# Editing a minibinder against an SCP2 domain-containing protein

A helical methionine stands out at this binding site, its flexible, nonpolar side chain met by both helices of a 93-residue minibinder. It belongs to the target, an SCP2 domain-containing protein from Gammaproteobacteria.

Target sequence: MANPIIEKLQARFDTSAAQDMDDVFQFLFDDTDDYYLIVKNGNLDVKQGEHDDPSVTLSMSTDTLKGIMNGEVNGMTAFMTGKLKASGNVMLATKLTSLFPTT

Starting binder: SLTSQIAPLEARLARLNAIAKRQSAENNKVFHKIMALREELAEGGGKNAKEIEKRIAKLKKKGMKLFVPYNKTEQAALATKREIERLEAELAA

That methionine, M91, forms a hydrophobic patch with target residues M76, F79, M80 and V90. All structures and binding changes here are computed, not measured. Each candidate is built on and compared with the reference, the best design so far.

## 1. H32F/K60R

Binder H32 hydrogen-bonds to the backbone of target G88, and binder K60 to that of target M80, which it also touches. How does H32F/K60R affect complex formation?

Prediction: Complex formation is strongly disfavoured. No reliable bound structure emerges. Phenylalanine cannot make histidine's hydrogen bond, a plausible cost, but either edit could be responsible.

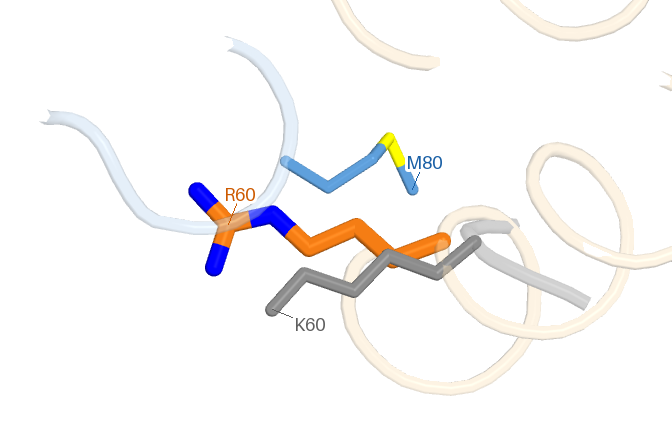
K60R beside target M80, with the old side chain in gray, the new in orange and the target in blue. Dashes in these pictures mark polar contacts in a single prediction; the text follows the consensus of the predictions, so the two can differ.

## 2. K60F

Binder K60, on helix 2, touches target M80 and bonds to its backbone. Does K60F bind more tightly than the reference?

Prediction: No, binding is essentially unchanged. The ring lies against target M76 and M80, while binder F31 and M64 lose M80 and binder F67 loses M76. New packing may offset these losses and the missing hydrogen bond. The edit is not kept.

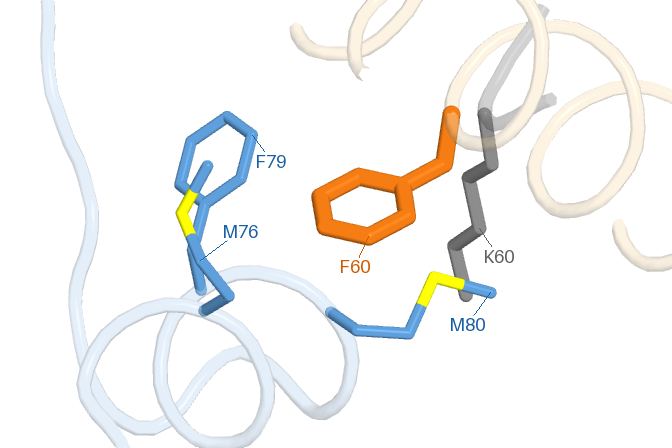
K60F with target M76, F79 and M80.

## 3. E74W

Binder E74, on helix 2, forms a salt bridge with target K95. What is the binding outcome of E74W?

Prediction: Greatly impaired binding. The binder cannot be placed with confidence. Tryptophan removes the negative charge and adds bulk, and both probably suit this spot poorly.

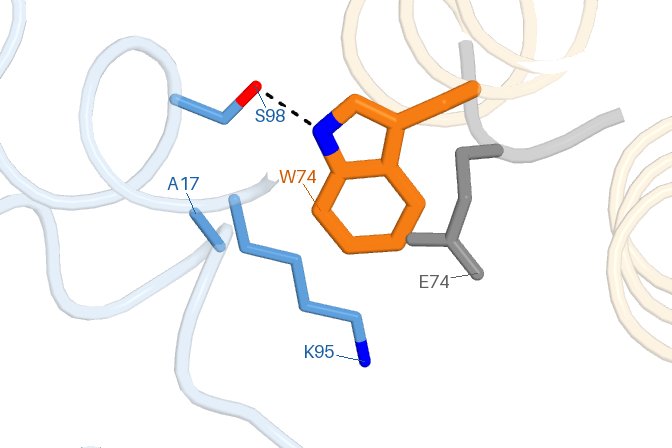
E74W with target A17, K95 and S98.

## 4. F31W/R82Y

Binder F31, on helix 1, sits against the hydrophobic patch, while binder R82 pairs with target D14. Is F31W/R82Y expected to keep, gain or lose binding?

Prediction: Likely to lose binding by a wide margin. The bound arrangement is uncertain. Tryptophan may crowd the patch and tyrosine cannot form the salt bridge, but their effects cannot be separated.

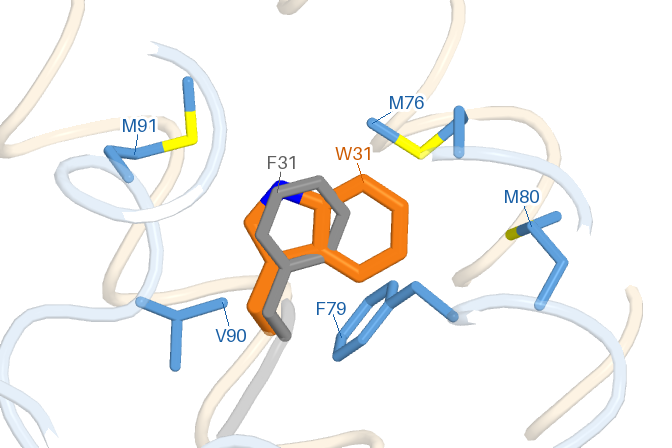
F31W with target M76, F79, M80, V90 and M91.

## 5. F31I

The ring of binder F31 reaches target M76, F79, M80, V90 and M91. What effect does F31I have on binding?

Prediction: Unfavourable, as binding suffers. There is no dependable structure to inspect. Isoleucine is still hydrophobic, so its shape, branched next to the backbone, may fit the patch poorly.

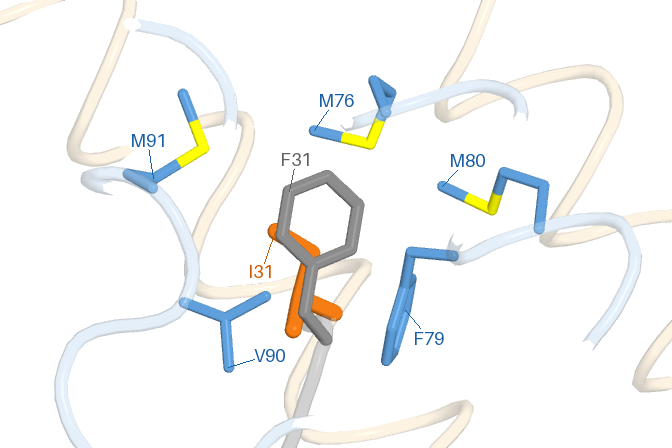
F31I with target M76, F79, M80, V90 and M91.

## 6. Y70F

Binder Y70, on helix 2, rests against target M91. What does Y70F do to complex formation?

Prediction: Complex formation is disfavoured, and its geometry is unclear. Only a hydroxyl is removed, and it had no modelled hydrogen bond to the target, so the contacts do not explain the loss.

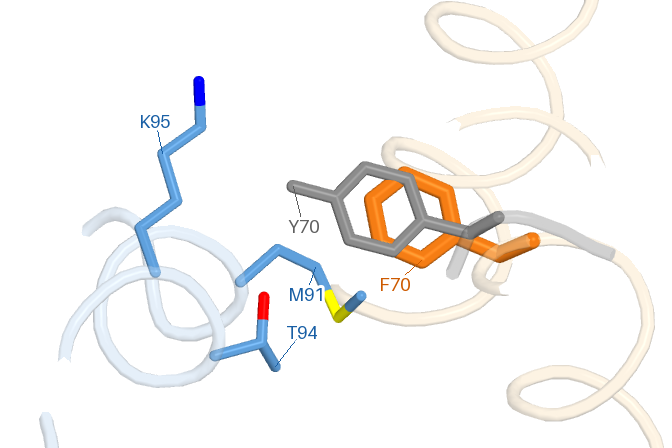
Y70F with target M91, T94 and K95.

## 7. K81R

Binder K81, on helix 2, touches target Q19, hydrogen-bonds to its backbone and forms a salt bridge with target D20. Does K81R bind more tightly than the reference?

Prediction: Yes, it binds more tightly. Arginine keeps the bridge and the Q19 contact, loses the backbone bond and reaches target S16. Its broad, flat charged group may suit this polar edge better. This candidate replaces the starting design as the reference.

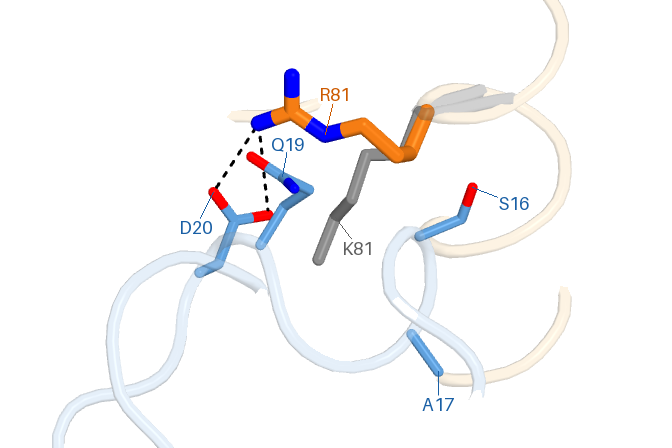
K81R with target S16, A17, Q19 and D20.

## 8. N17T/F67Q

Binder N17 only grazes target D20, whereas binder F67 contacts target M76, M91 and T94. How does binding fare with N17T/F67Q?

Prediction: Impaired binding. Threonine likewise grazes D20, and glutamine keeps M76 and M91 but loses T94. A polar amide replacing a ring among methionines seems the likelier cause, though neither edit is tested alone.

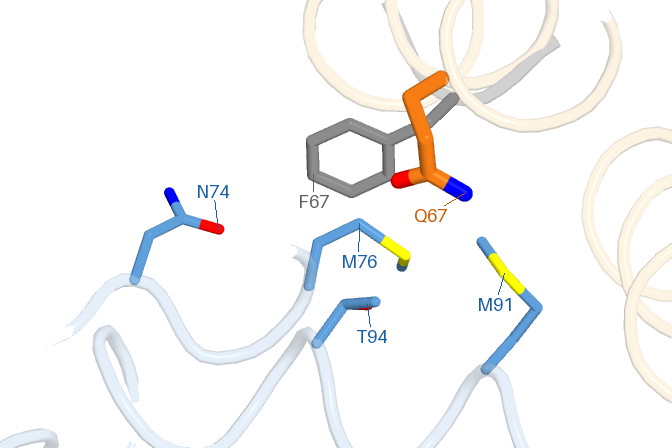
F67Q with target N74, M76, M91 and T94.

## 9. N27I

Binder N27, on helix 1, lies against target M91. Should N27I keep, gain or lose binding?

Prediction: Likely to lose a great deal of binding. No trustworthy complex is obtained. A nonpolar side chain would seem to suit methionine, so the contacts leave this result unexplained.

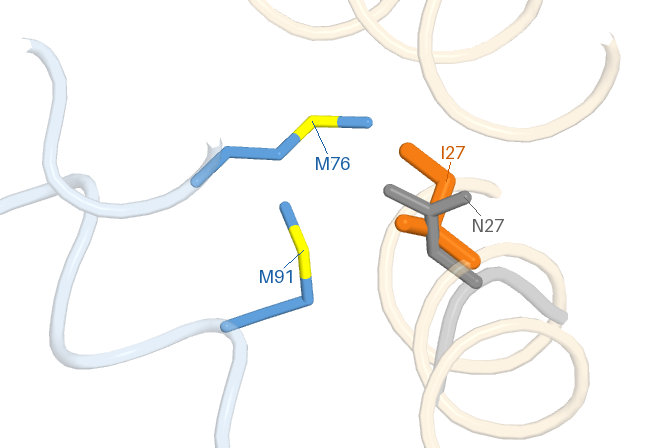
N27I with target M76 and M91.

## 10. M35I

Binder M35, on helix 1, leans on target F79. How does M35I affect binding?

Prediction: Very favourable, as binding improves greatly. Isoleucine also touches F79, so no new partner explains the gain. A less flexible side chain may give up less freedom on meeting the ring. M35I joins K81R in the reference.

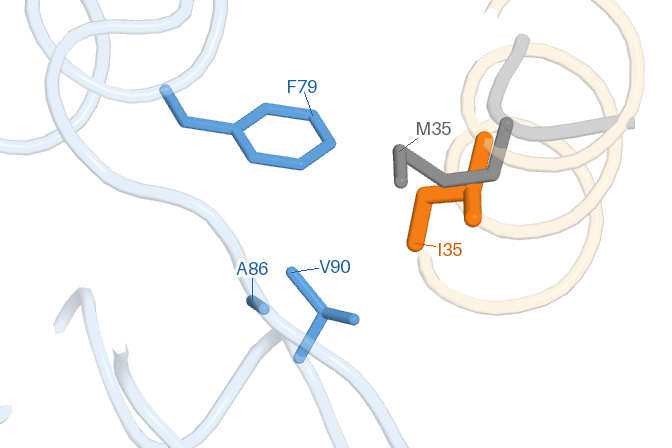
M35I with target F79, A86 and V90.

## 11. M64I

Binder M64, on helix 2, nestles against target M76 and M80. How does complex formation respond to M64I?

Prediction: It is essentially unaffected. Isoleucine loses M76 and only brushes M80, and binder F31 loses M80 too, suggesting that these contacts contribute little. The reference keeps M64.

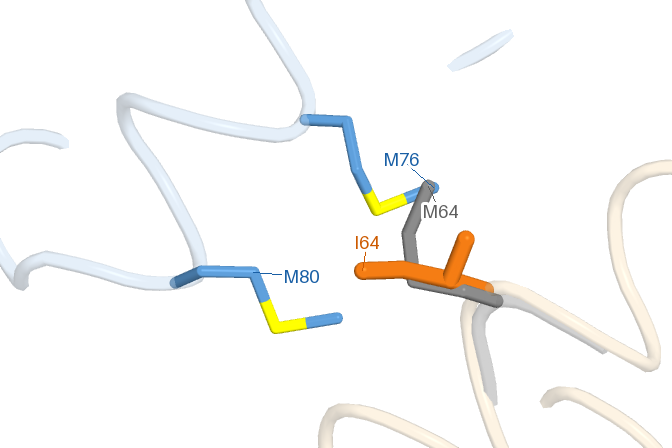
M64I with target M76 and M80.

## 12. N28V

Binder N28, on helix 1, hydrogen-bonds to target N89 and the backbone of V90 and M91, also touching N89 and M91. Does N28V bind more tightly than the reference?

Prediction: No, binding is far weaker. Valine makes only faint contact with M91. Binder I34 gains target F79 and M80, and binder Q75 bonds to target S98, but these apparently cannot replace the amide's hydrogen bonds.

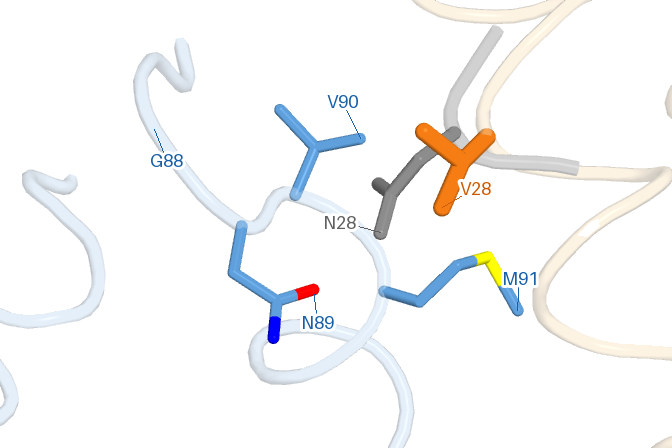
N28V with target G88, N89, V90 and M91.

## 13. F31L/E74D

Binder F31 spans the hydrophobic patch, and binder E74 pairs with target K95. What is the binding outcome of F31L/E74D?

Prediction: Improved binding. Leucine covers the patch except for M80, and aspartate retains the salt bridge. Binder I34 gains target F79 and M80, while binder R38 loses its packing against target M80 and binder F67 loses target M91. The smaller side chains may let the helices settle differently, though neither earns the credit alone. Both edits enter the reference.

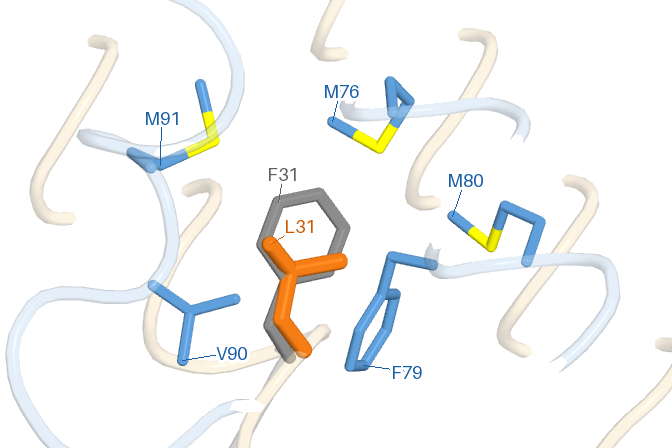
F31L with target M76, F79, M80, V90 and M91.

## 14. I35K/M64Y

Binder I35 contacts target F79, and binder M64 contacts target M76 and M80. Is I35K/M64Y expected to keep, gain or lose binding?

Prediction: Likely to lose binding heavily. The binder's placement is unresolved. Lysine may bury a charge against F79, tyrosine may crowd the methionines, or both may contribute.

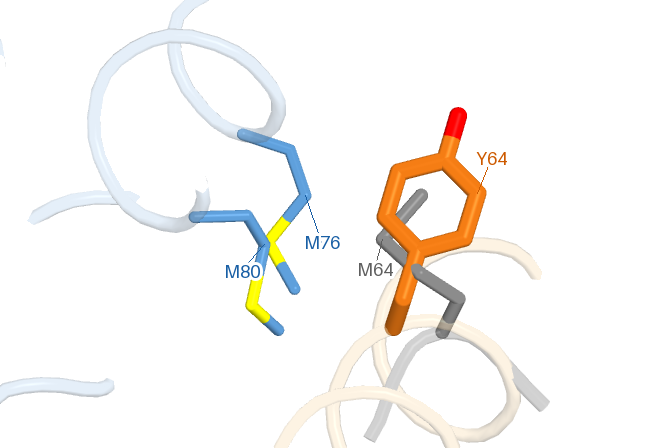
M64Y with target M76 and M80.

## 15. L31F/R82E

Binder L31 touches target M76, F79, V90 and M91, while binder R82 forms a salt bridge with target D14. What effect does L31F/R82E have?

Prediction: Unfavourable, as binding suffers. Phenylalanine regains target M80 and binder F67 regains target M91, but glutamate puts a negative charge near D14. Repulsion is a plausible cause, though losing leucine may also matter.

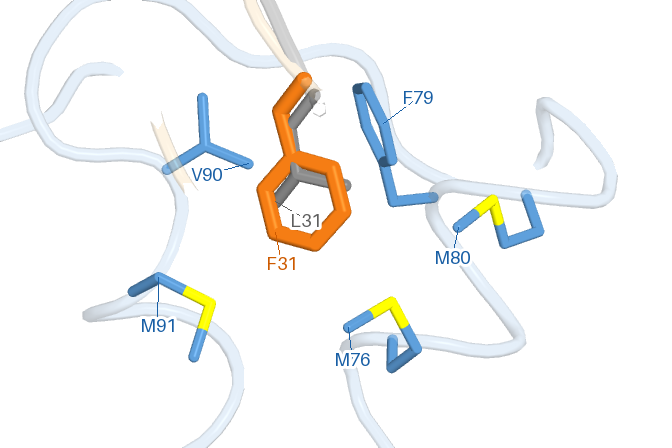
L31F with target M76, F79, M80, V90 and M91.

## 16. F67Y/R82K

On helix 2, binder F67 meets target M76 and T94, and binder R82 pairs with target D14. How does F67Y/R82K affect complex formation?

Prediction: It stays about the same. Tyrosine keeps the ring's contacts, while lysine keeps the salt bridge and also touches target S16. Conserving ring and charge probably suffices. Neither edit is carried forward.

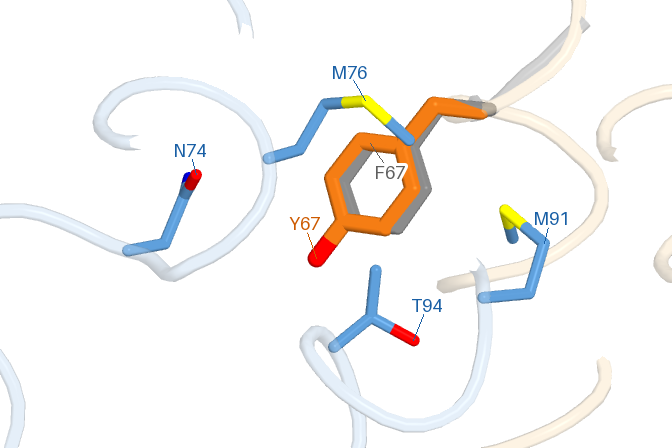
F67Y with target N74, M76, M91 and T94.

## What this target wants from a binder

The best design is candidate 13, which carries F31L/M35I/E74D/K81R and is predicted to bind far better than the start.

Final binder: SLTSQIAPLEARLARLNAIAKRQSAENNKVLHKIIALREELAEGGGKNAKEIEKRIAKLKKKGMKLFVPYNKTDQAALATRREIERLEAELAA

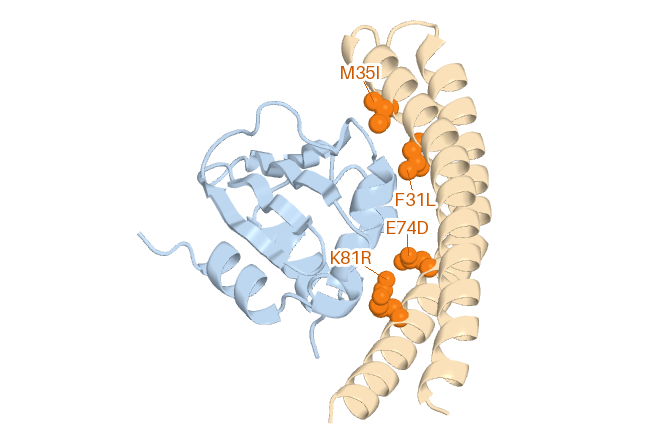
The final complex, with the target in pale blue, the binder in pale orange and side chains that differ from the start as orange spheres.

Against the hydrophobic patch, the predictions favour nonpolar binder side chains of particular shapes: isoleucine at 35 and leucine at 31, the latter tested only alongside D74. They also favour keeping N27 and Y70 beside target M91, the hydrogen-bonding amide of N28, and probably H32 and an aromatic ring at 67. Binder positions 60 and 64 each tolerate a nonpolar replacement.

Around the patch, they favour complementary charges: an acid at binder 74 for target K95, arginine at 81 for target D20, and arginine or lysine at 82 for target D14.

They argue against isoleucine at binder 27 or 31, valine at 28, phenylalanine at 70 and tryptophan at 74. Paired edits also cast doubt on tryptophan at 31, lysine at 35, tyrosine at 64 and losing the positive charge at 82.